Designing an antibody Fv against a molybdopterin synthase sulfur carrier subunit

The starting design is an antibody Fv modelled across a helix and neighboring loops of its target, the molybdopterin synthase sulfur carrier subunit from Nitrospirota.

Target: MAQVKLFGMLKTLVAGVNILDMPLADGAQVKDLVDALYVQYPTLGELLRQKKVVVSVNQEIAHWETTLAESDEIALLPPFAGGA

Starting design: VH: QVQLQQSDAELVKPGASVKISCKASGYDFDFIRMHWVKQKPEQGLEWIGYIDTSSGGTKYNEKFKGKATLTADKSSSTAYMQLNSLTSEDSAVYFCKMGLAGYWGQGTTLTVSS VL: DIVMTQSQKFMSTSLGNRVSVTCKASQNVGANLAWFQQKPGQSPKTLIYSASKRVSGVPDRFTGSGSGTDFTLTINNVQSEDLAEYFCQQTKSSPYTFGGGTKLEIK

Modelled complex:
């Protein structure tokens, strides 16, 4: 199981959970993770597909084709919050 | 709501080719991994392959290499599957499907008959 | 290829009963397993992904369990609209193979 960490307001989209456990298929990519999140949490999934939420893998911004391993540190980061 | 709208049923002769379309709406097409699945009457489902609509990258079930060719057109938000050298064994309902866990199209019935 | 076996092709039950549909993989797939429902004349609909995670909008009377090679879809309090064929699919490695299906009927 890979662990997906959620930060900030994103936790409210998954009933307050700050870490999601996700099984990874062989050769899984970031887009596969996003697809899985979409079917369970449509609002979070839509924000991810609109690129309003950033996916980080091992503390680097990831691309849709970035390959995932179960040992990776995966984080979902809210969009930049500008000052008022 | 995400919708996958497939092209109409096809009746074709052996040896011909067909191109089945799957138009996506209600979702950003660039992020779809579009899978294709075959269902024959009284038989199970077979996974054919997928196309990543962003890169055009494909993966095929070895059984369907040479039979199926997957393409996508971003400008029309449409994925395509071409089936070549048709035989009666290709008569089936074909589905497009968004991701491994996602939504299914309504299916396209292909009948190959002499 | 990973072979997915649904040993029961047909199951019969009564409204309100609990039924369990089983699926066995020829190799360890972890929790990479999905369940689909297909009603007559319709396309399949995804019920469960990742062995136990319900797709948004699926009634909670549908539960998935298992990991590795043995998986179960449980339908509690069976309703008339649950009359369908149920398929499993391993989602671990290509080709992403399906089970042969289990048709659920009400007596």
């Amino acid at each position: 199981m890979a662990q997906v960490k959620l930060f900030g307001m994103l936790k409210t989209l998954v009933a307050g959970v700050n870490i999601l456990d996700m099984p990874l298929a062989d050769g899984a990519q970031v887009k596969d993770l996003v697809d899985a999140l979409y079917v369970q949490y449509p609002t979070l999934g839509e924000l991810l597909r609109q690129k309003k939420v950033v996916v980080s893998v091992n503390q680097e911004i990831a691309h849709w084709e970035t390959t995932l391993a179960e040992s990776d540190e995966i984080a979902l980061l809210p969009p930049f919050a500008g000052g008022a | 709501q995400v919708q996958l709208q497939q092209s109409d049923a096809e009746l074709v002769k052996p040896g011909a080719s067909v191109k089945i379309s799957c138009k996506a709406s209600g979702y950003d097409f660039d992020f779809i991994r579009m899978h294709w699945v075959k269902q024959k009457p009284e038989q199970g489902l077979e996974w054919i392959g997928y196309i990543d609509t962003s890169s055009g990258g494909t993966k095929y079930n070895e059984k369907f290499k040479g039979k199926a060719t997957l393409t996508a057109d971003k400008s029309s938000s449409t994925a395509y599957m071409q089936l070549n050298s048709l035989t009666s064994e290709d008569s089936a309902v074909y589905f497009c499907k968004m991701g491994l866990a996602g939504y299914w199209g309504q299916g396209t019935t292909l009948t190959v008959s002499s | 290829d990973i072979v997915m076996t649904q040993s029961q092709k047909f199951m019969s039950t009564s409204l309100g009963n609990r039924v369990s549909v089983t699926c066995k993989a020829s190799q360890n797939v972890g929790a990479n397993l999905a369940w689909f429902q297909q009603k007559p004349g319709q396309s399949p609909k995804t019920l469960i992904y990742s062995a136990s995670k319900r797709v948004s909008g699926v009634p909670d009377r549908f539960t998935g369990s298992g990991s590795g090679t043995d998986f179960t879809l449980t339908i509690n309090n069976v309703q008339s609209e649950d009359l369908a064929e149920y398929f499993c699919q391993q989602t671990k490695s290509s080709p992403y193979t399906f089970g042969g299906g289990t048709k659920l009927e009400i007596k």

Numbering is sequential along each chain. Binder residues are marked VH or VL, and unmarked residues are the target's. Every structure, gain, loss and tie here is computed rather than measured.

VH Val2, VH Tyr27 and VH Tyr103 gather around Tyr38, while VH Arg33 and VH Asp52 form salt bridges with Asp32 and Lys31, respectively. VL covers Ala36, Val39, Gln40 and the loop from Pro23 to Asp26. Each variant alters the working design, the best so far, and its changes carry forward only where stated.

1. Problem: VH Tyr27 lies against Tyr38 and Arg49, VH Ser54 hydrogen-bonds to Lys31 and Glu65, and VL Lys92 pairs with Asp26. What do VH Y27F, VH S54Y and VL K92Q do? Solution: They are computed to be strongly unfavorable, leaving no reliable pose. Lost polar interactions may contribute.

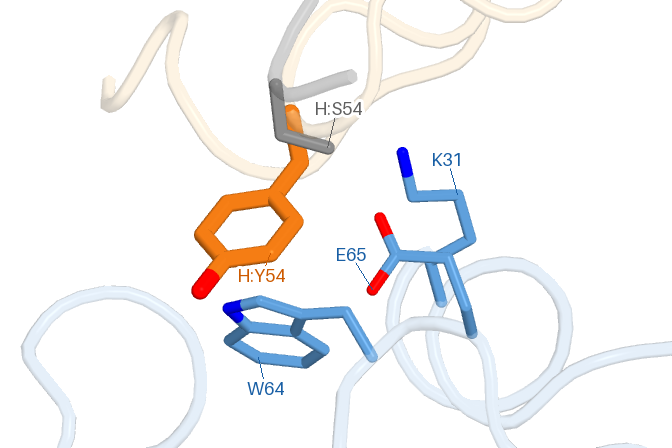
VH S54Y is overlaid on the working pose near Lys31, Trp64 and Glu65, with the old side chain gray, the new orange and target residues blue. Here and below, any dashes link polar atoms that lie close in one sampled model; the discussion ignores those that don't recur across predictions.

2. Problem: VL Ser50 meets Pro23, VL Arg54 grazes Gln40, and VL Ser93 meets Asp26. How do VL S50K, VL R54K and VL S93R fare? Solution: The set is computed to be unfavorable. Its placement is uncertain, so contacts cannot explain why.

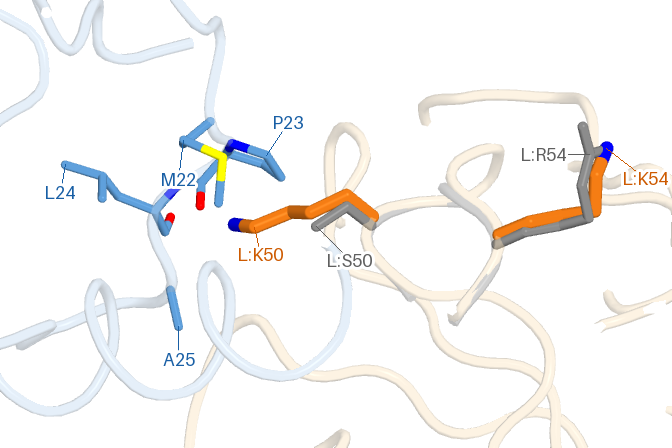
VL S50K and VL R54K are overlaid near Met22, Pro23, Leu24 and Ala25.

3. Problem: VH Ser55 just reaches Glu65. What follows from VH S55D? Solution: The computed effect is strongly unfavorable, and no dependable pose emerges. The two carboxylates probably repel.

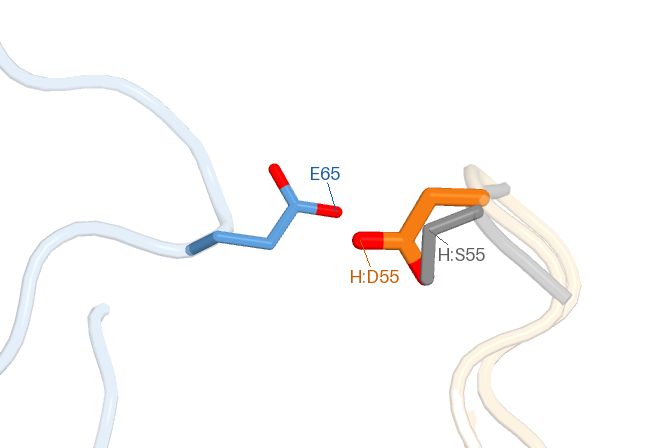
VH S55D is overlaid beside Glu65.

4. Problem: VH Tyr27 contacts Tyr38 and Arg49, VH Arg33 engages Gln29, Lys31 and Asp32, and VH Gly102 brushes Val39. What about VH Y27W, VH R33G and VH G102R? Solution: Together they are computed to be very unfavorable, with the pose unresolved. Losing the Asp32 salt bridge is one possible cause.

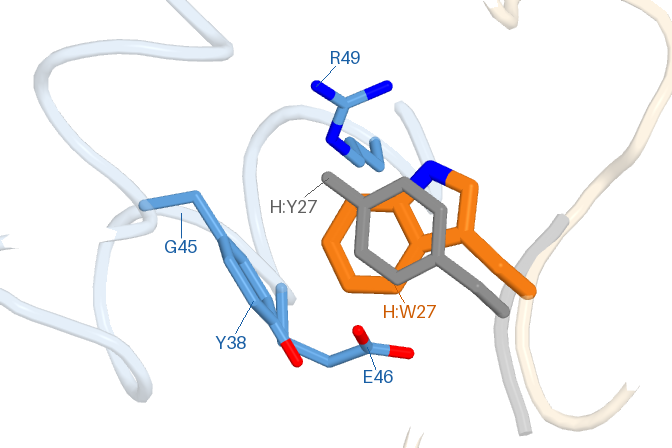
VH Y27W is overlaid near Tyr38, Gly45, Glu46 and Arg49.

5. Problem: VL Ser50 rests on Pro23. What does VL S50W do? Solution: It is computed to be favorable and enters the working design. The indole spans Met22, Pro23 and Ala36, probably burying nonpolar surface that serine cannot reach. VL Tyr49 gains hydrogen bonds to Gln40 and the Ala36 backbone, while VL Lys53 loses its bond to the Asp21 backbone.

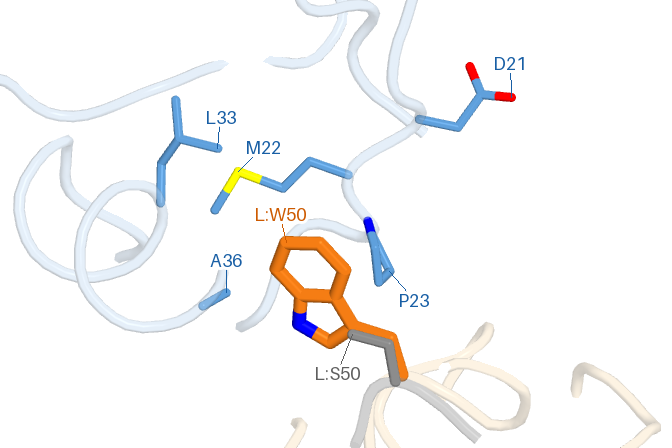
VL S50W appears with Asp21, Met22, Pro23, Leu33 and Ala36.

6. Problem: VH Asp28 lightly touches Arg49. How does VH D28R compare? Solution: This reversal is computed to be strongly unfavorable, and the Fv cannot be placed reliably. Repulsion between the arginines is a likely reason.

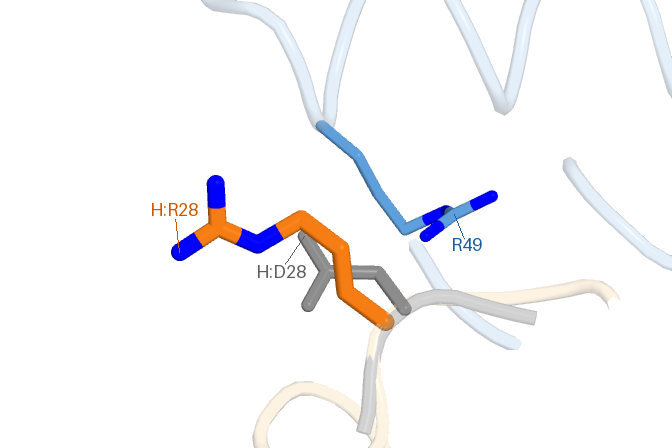
VH D28R is overlaid beside Arg49.

7. Problem: VH Ala101 now only grazes Val39. What happens with VH A101P? Solution: Proline is computed to be very unfavorable. It packs against Val39, but the pose moves and VH Tyr27 loses its packing against Arg49. The rigid ring may distort CDR-H3.

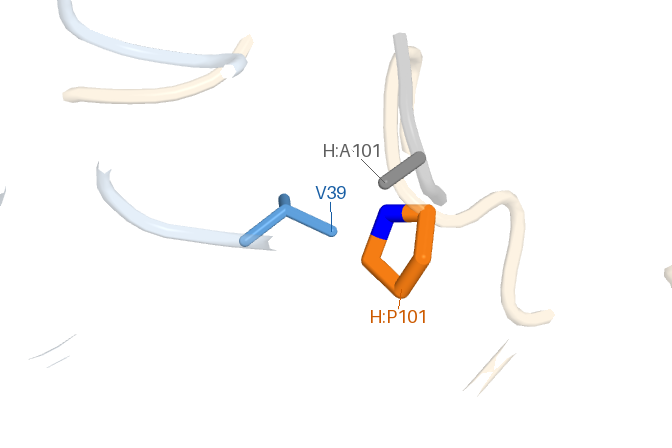
VH A101P appears beside Val39.

8. Problem: VL Tyr49, in the framework, packs against and hydrogen-bonds to Ala36 and Gln40. What does VL Y49F bring? Solution: The change is computed to be favorable and is kept. Phenylalanine covers Ala36, Val39 and Gln40, suggesting that nonpolar packing matters more here than the hydroxyl's bonds.

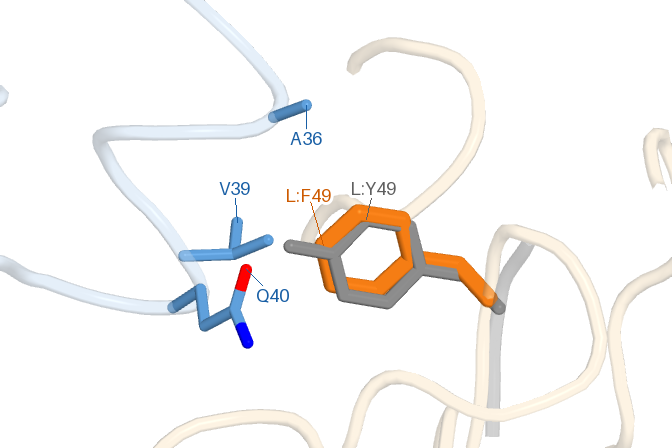
VL Y49F appears with Ala36, Val39 and Gln40.

9. Problem: VH Asp28 brushes Arg49, VL Ala31 meets Pro23, and VL Lys53 lies on Gln40. How do VH D28G, VL A31K and VL K53N fare? Solution: The combination is computed to be favorable and carries forward. VL Lys31 adds contact with Met1, VL Asn53 hydrogen-bonds to Gln40, and VH Gly28 stays peripheral. Either new contact may help, but neither is tested alone.

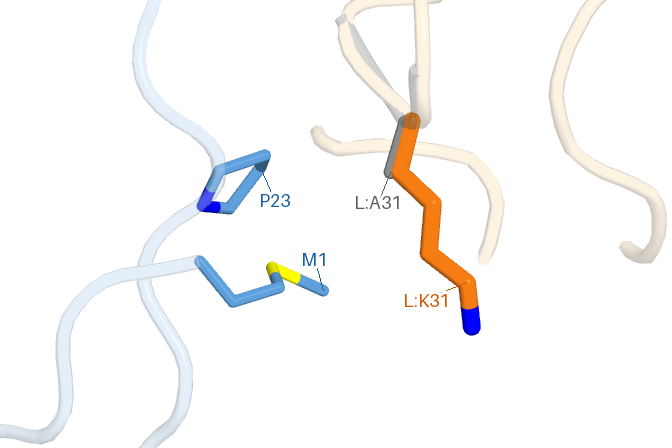
VL A31K appears with Met1 and Pro23.

10. Problem: VH Gly26 hardly reaches Tyr38. What follows from VH G26L? Solution: It is computed to be strongly unfavorable. The Fv shifts, placing the leucine on Val54 and Leu77, outside the original site. An exposed hydrophobic group may encourage a competing pose.

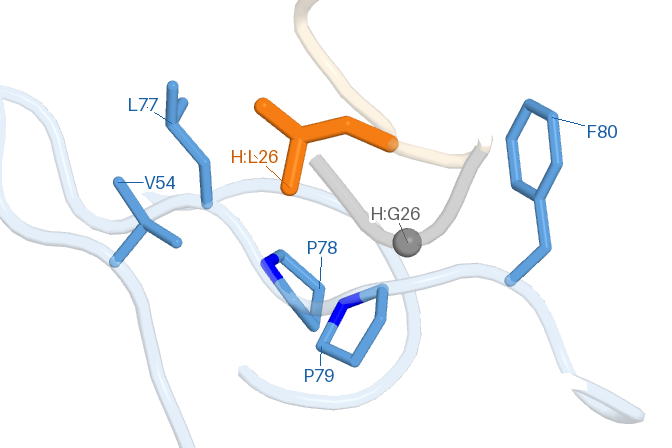
VH G26L appears near Val54, Leu77 and Phe80, with the earlier binder overlaid on the variant's pose.

11. Problem: VH Phe31 now leans on Lys51 and Trp64. How does VH F31L compare? Solution: The swap is computed to be roughly neutral and is not kept. Leucine touches Arg49 and Trp64, apparently supplying comparable nonpolar bulk.

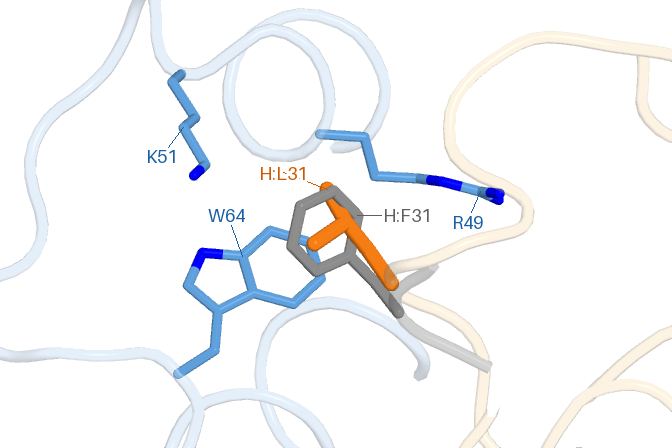
VH F31L appears with Arg49, Lys51 and Trp64.

12. Problem: VH Arg33 bonds with Gln29 and Asp32, VH Ser54 bonds with Lys31 and Glu65, and VL Thr91 grazes Ala25. What do VH R33H, VH S54R and VL T91Y do? Solution: Their computed effect is very unfavorable, with no trustworthy pose. Histidine, shorter and mostly uncharged, may fail to sustain the salt bridge, though the other changes could matter too.

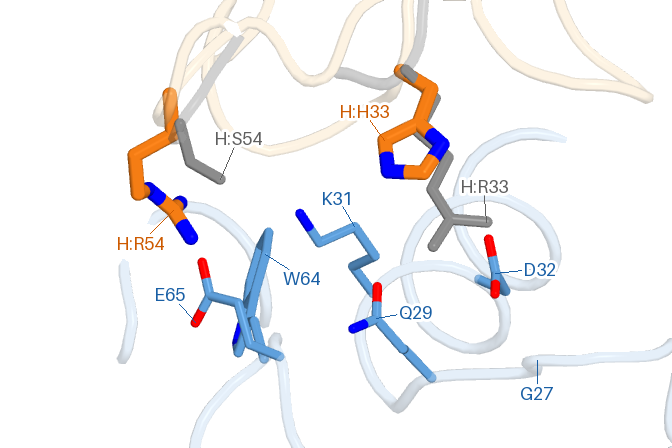
VH R33H and VH S54R are overlaid near Gln29, Lys31, Asp32 and Glu65.

13. Problem: VH Gly26 brushes Tyr38, VH Tyr103 contacts Tyr38 and Val39, and VL Ser56 meets Pro42 and the Val39 backbone. What about VH G26Y, VH Y103F and VL S56T? Solution: The variant is computed to be unfavorable. VH Tyr26 reaches Tyr38 and Arg49, and VL Thr56 preserves serine's contacts. However, VH Phe103 loses packing against Val39 and VH Tyr27 against Arg49, which may outweigh the gains.

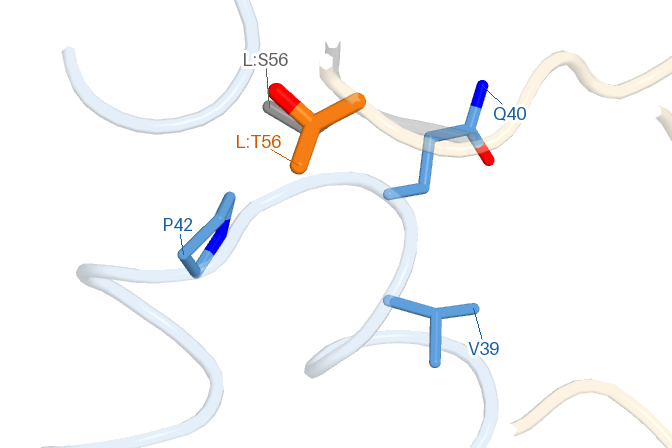
VL S56T appears with Val39, Gln40 and Pro42.

14. Problem: VH Gly26 still grazes Tyr38. What does VH G26R do? Solution: Its effect is computed to be about neutral, so glycine stays. Arginine finds no lasting partner, although VH Tyr27 gains contact with Gln50 and VH Met98 with Tyr38. A long, charged side chain may be tolerated by staying in solvent.

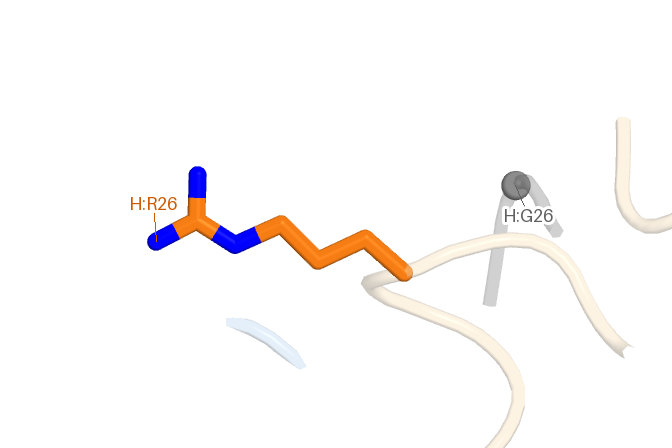
VH G26R appears with the earlier binder overlaid and no target residue near enough to draw.

15. Problem: VH Gly28 skims Arg49, VH Ala101 skims Val39, and VL Ser93 rests on Asp26. How do VH G28S, VH A101N and VL S93D fare? Solution: They are computed to be strongly unfavorable and give no clear pose. Repulsion between VL Asp93 and Asp26 is a plausible contributor.

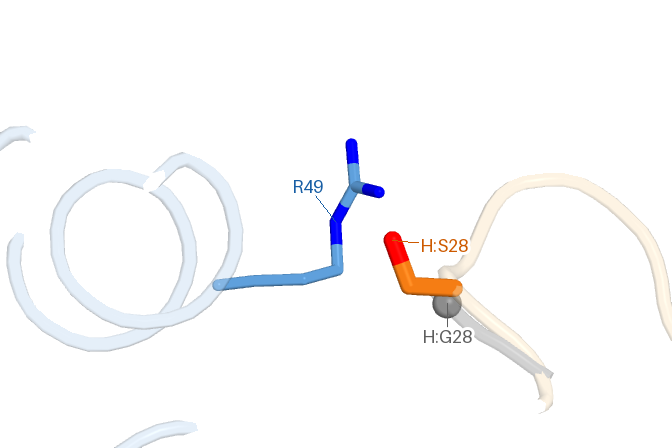
VH G28S is overlaid beside Arg49.

16. Problem: VH Phe31 contacts Lys51 and Trp64, VH Gly99 brushes Asp35, and VL Lys31 meets Met1 and Pro23. What follows from VH F31V, VH G99S and VL K31I? Solution: The computed result is very unfavorable. VH Val31 retains only Trp64, VH Ser99 meets Asp35, and VL Ile31 keeps lysine's partners. Valine's shorter reach may contribute, as may a lost hydrogen bond from VL Asn32 to the Leu24 backbone.

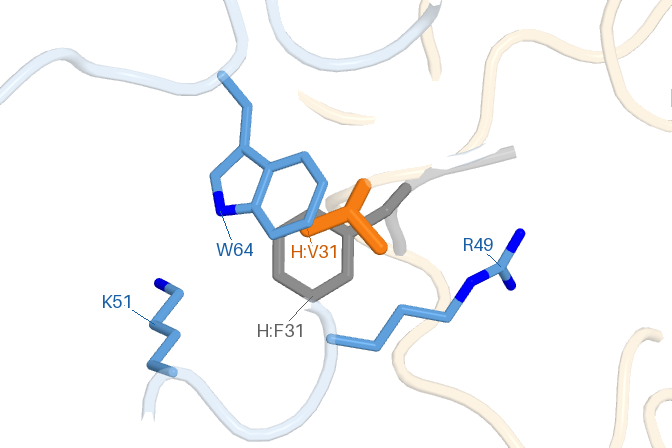
VH F31V appears with Arg49, Lys51 and Trp64.

17. Problem: VH Gly99 grazes Asp35, VL Phe49 covers Ala36, Val39 and Gln40, and VL Arg54 just reaches Gln40. What do VH G99Y, VL F49I and VL R54G do? Solution: The set is computed to be favorable and is kept. VH Tyr99 and VH Leu100 settle against Asp32, VL Ile49 retains phenylalanine's partners, and VL Gly54 remains peripheral. VH Tyr27 gains Asp35, and the VH Gly28 backbone bonds to Arg49. Fuller coverage of the helix may explain the joint gain.

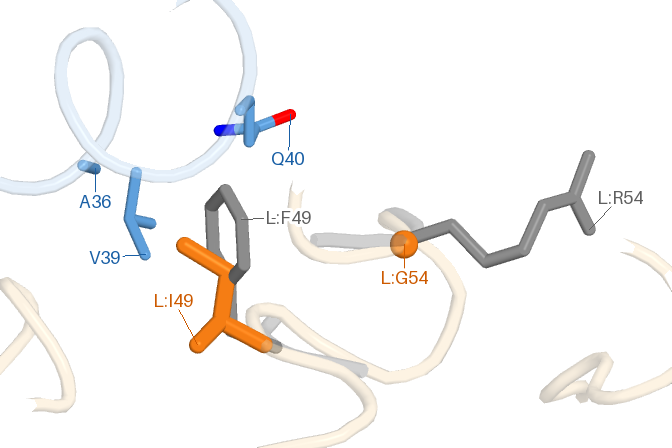
VL F49I and VL R54G appear with Ala36, Val39 and Gln40.

Variant 17 is the best overall, computed to be far more favorable than the start, with a confidently predicted interface. It carries D28G and G99Y in VH, and A31K, Y49I, S50W, K53N and R54G in VL.

Final design: VH: QVQLQQSDAELVKPGASVKISCKASGYGFDFIRMHWVKQKPEQGLEWIGYIDTSSGGTKYNEKFKGKATLTADKSSSTAYMQLNSLTSEDSAVYFCKMYLAGYWGQGTTLTVSS VL: DIVMTQSQKFMSTSLGNRVSVTCKASQNVGKNLAWFQQKPGQSPKTLIIWASNGVSGVPDRFTGSGSGTDFTLTINNVQSEDLAEYFCQQTKSSPYTFGGGTKLEIK

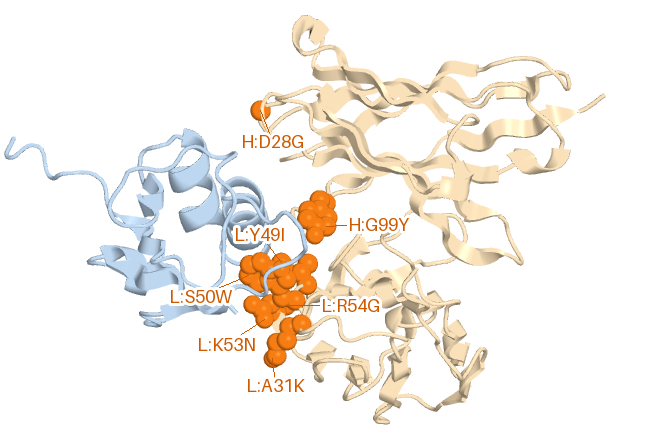
The final complex shows the target in pale blue, the binder in pale orange and side chains that differ from the start as orange spheres.

The predictions favor nonpolar coverage of Met22, Pro23, Ala36 and Val39. The clearest evidence supports tryptophan at VL 50 and a hydrophobic side chain without a hydroxyl at VL 49. The best model also keeps aromatic VH Tyr27 and VH Tyr103 against Tyr38, and nonpolar bulk at VH 31 against Trp64, where leucine does about as well as phenylalanine. VH Tyr99, VL Lys31 and VL Asn53 are supported only in combinations.

Around this packing, the predictions favor complementary polar partners: VH Arg33 for Asp32, VH Asp52 for Lys31, VH Ser54 for Glu65 and VL Lys92 for Asp26. They disfavor an acid at VH 55 near Glu65, arginine at VH 28 near Arg49, proline at VH 101 and leucine at VH 26.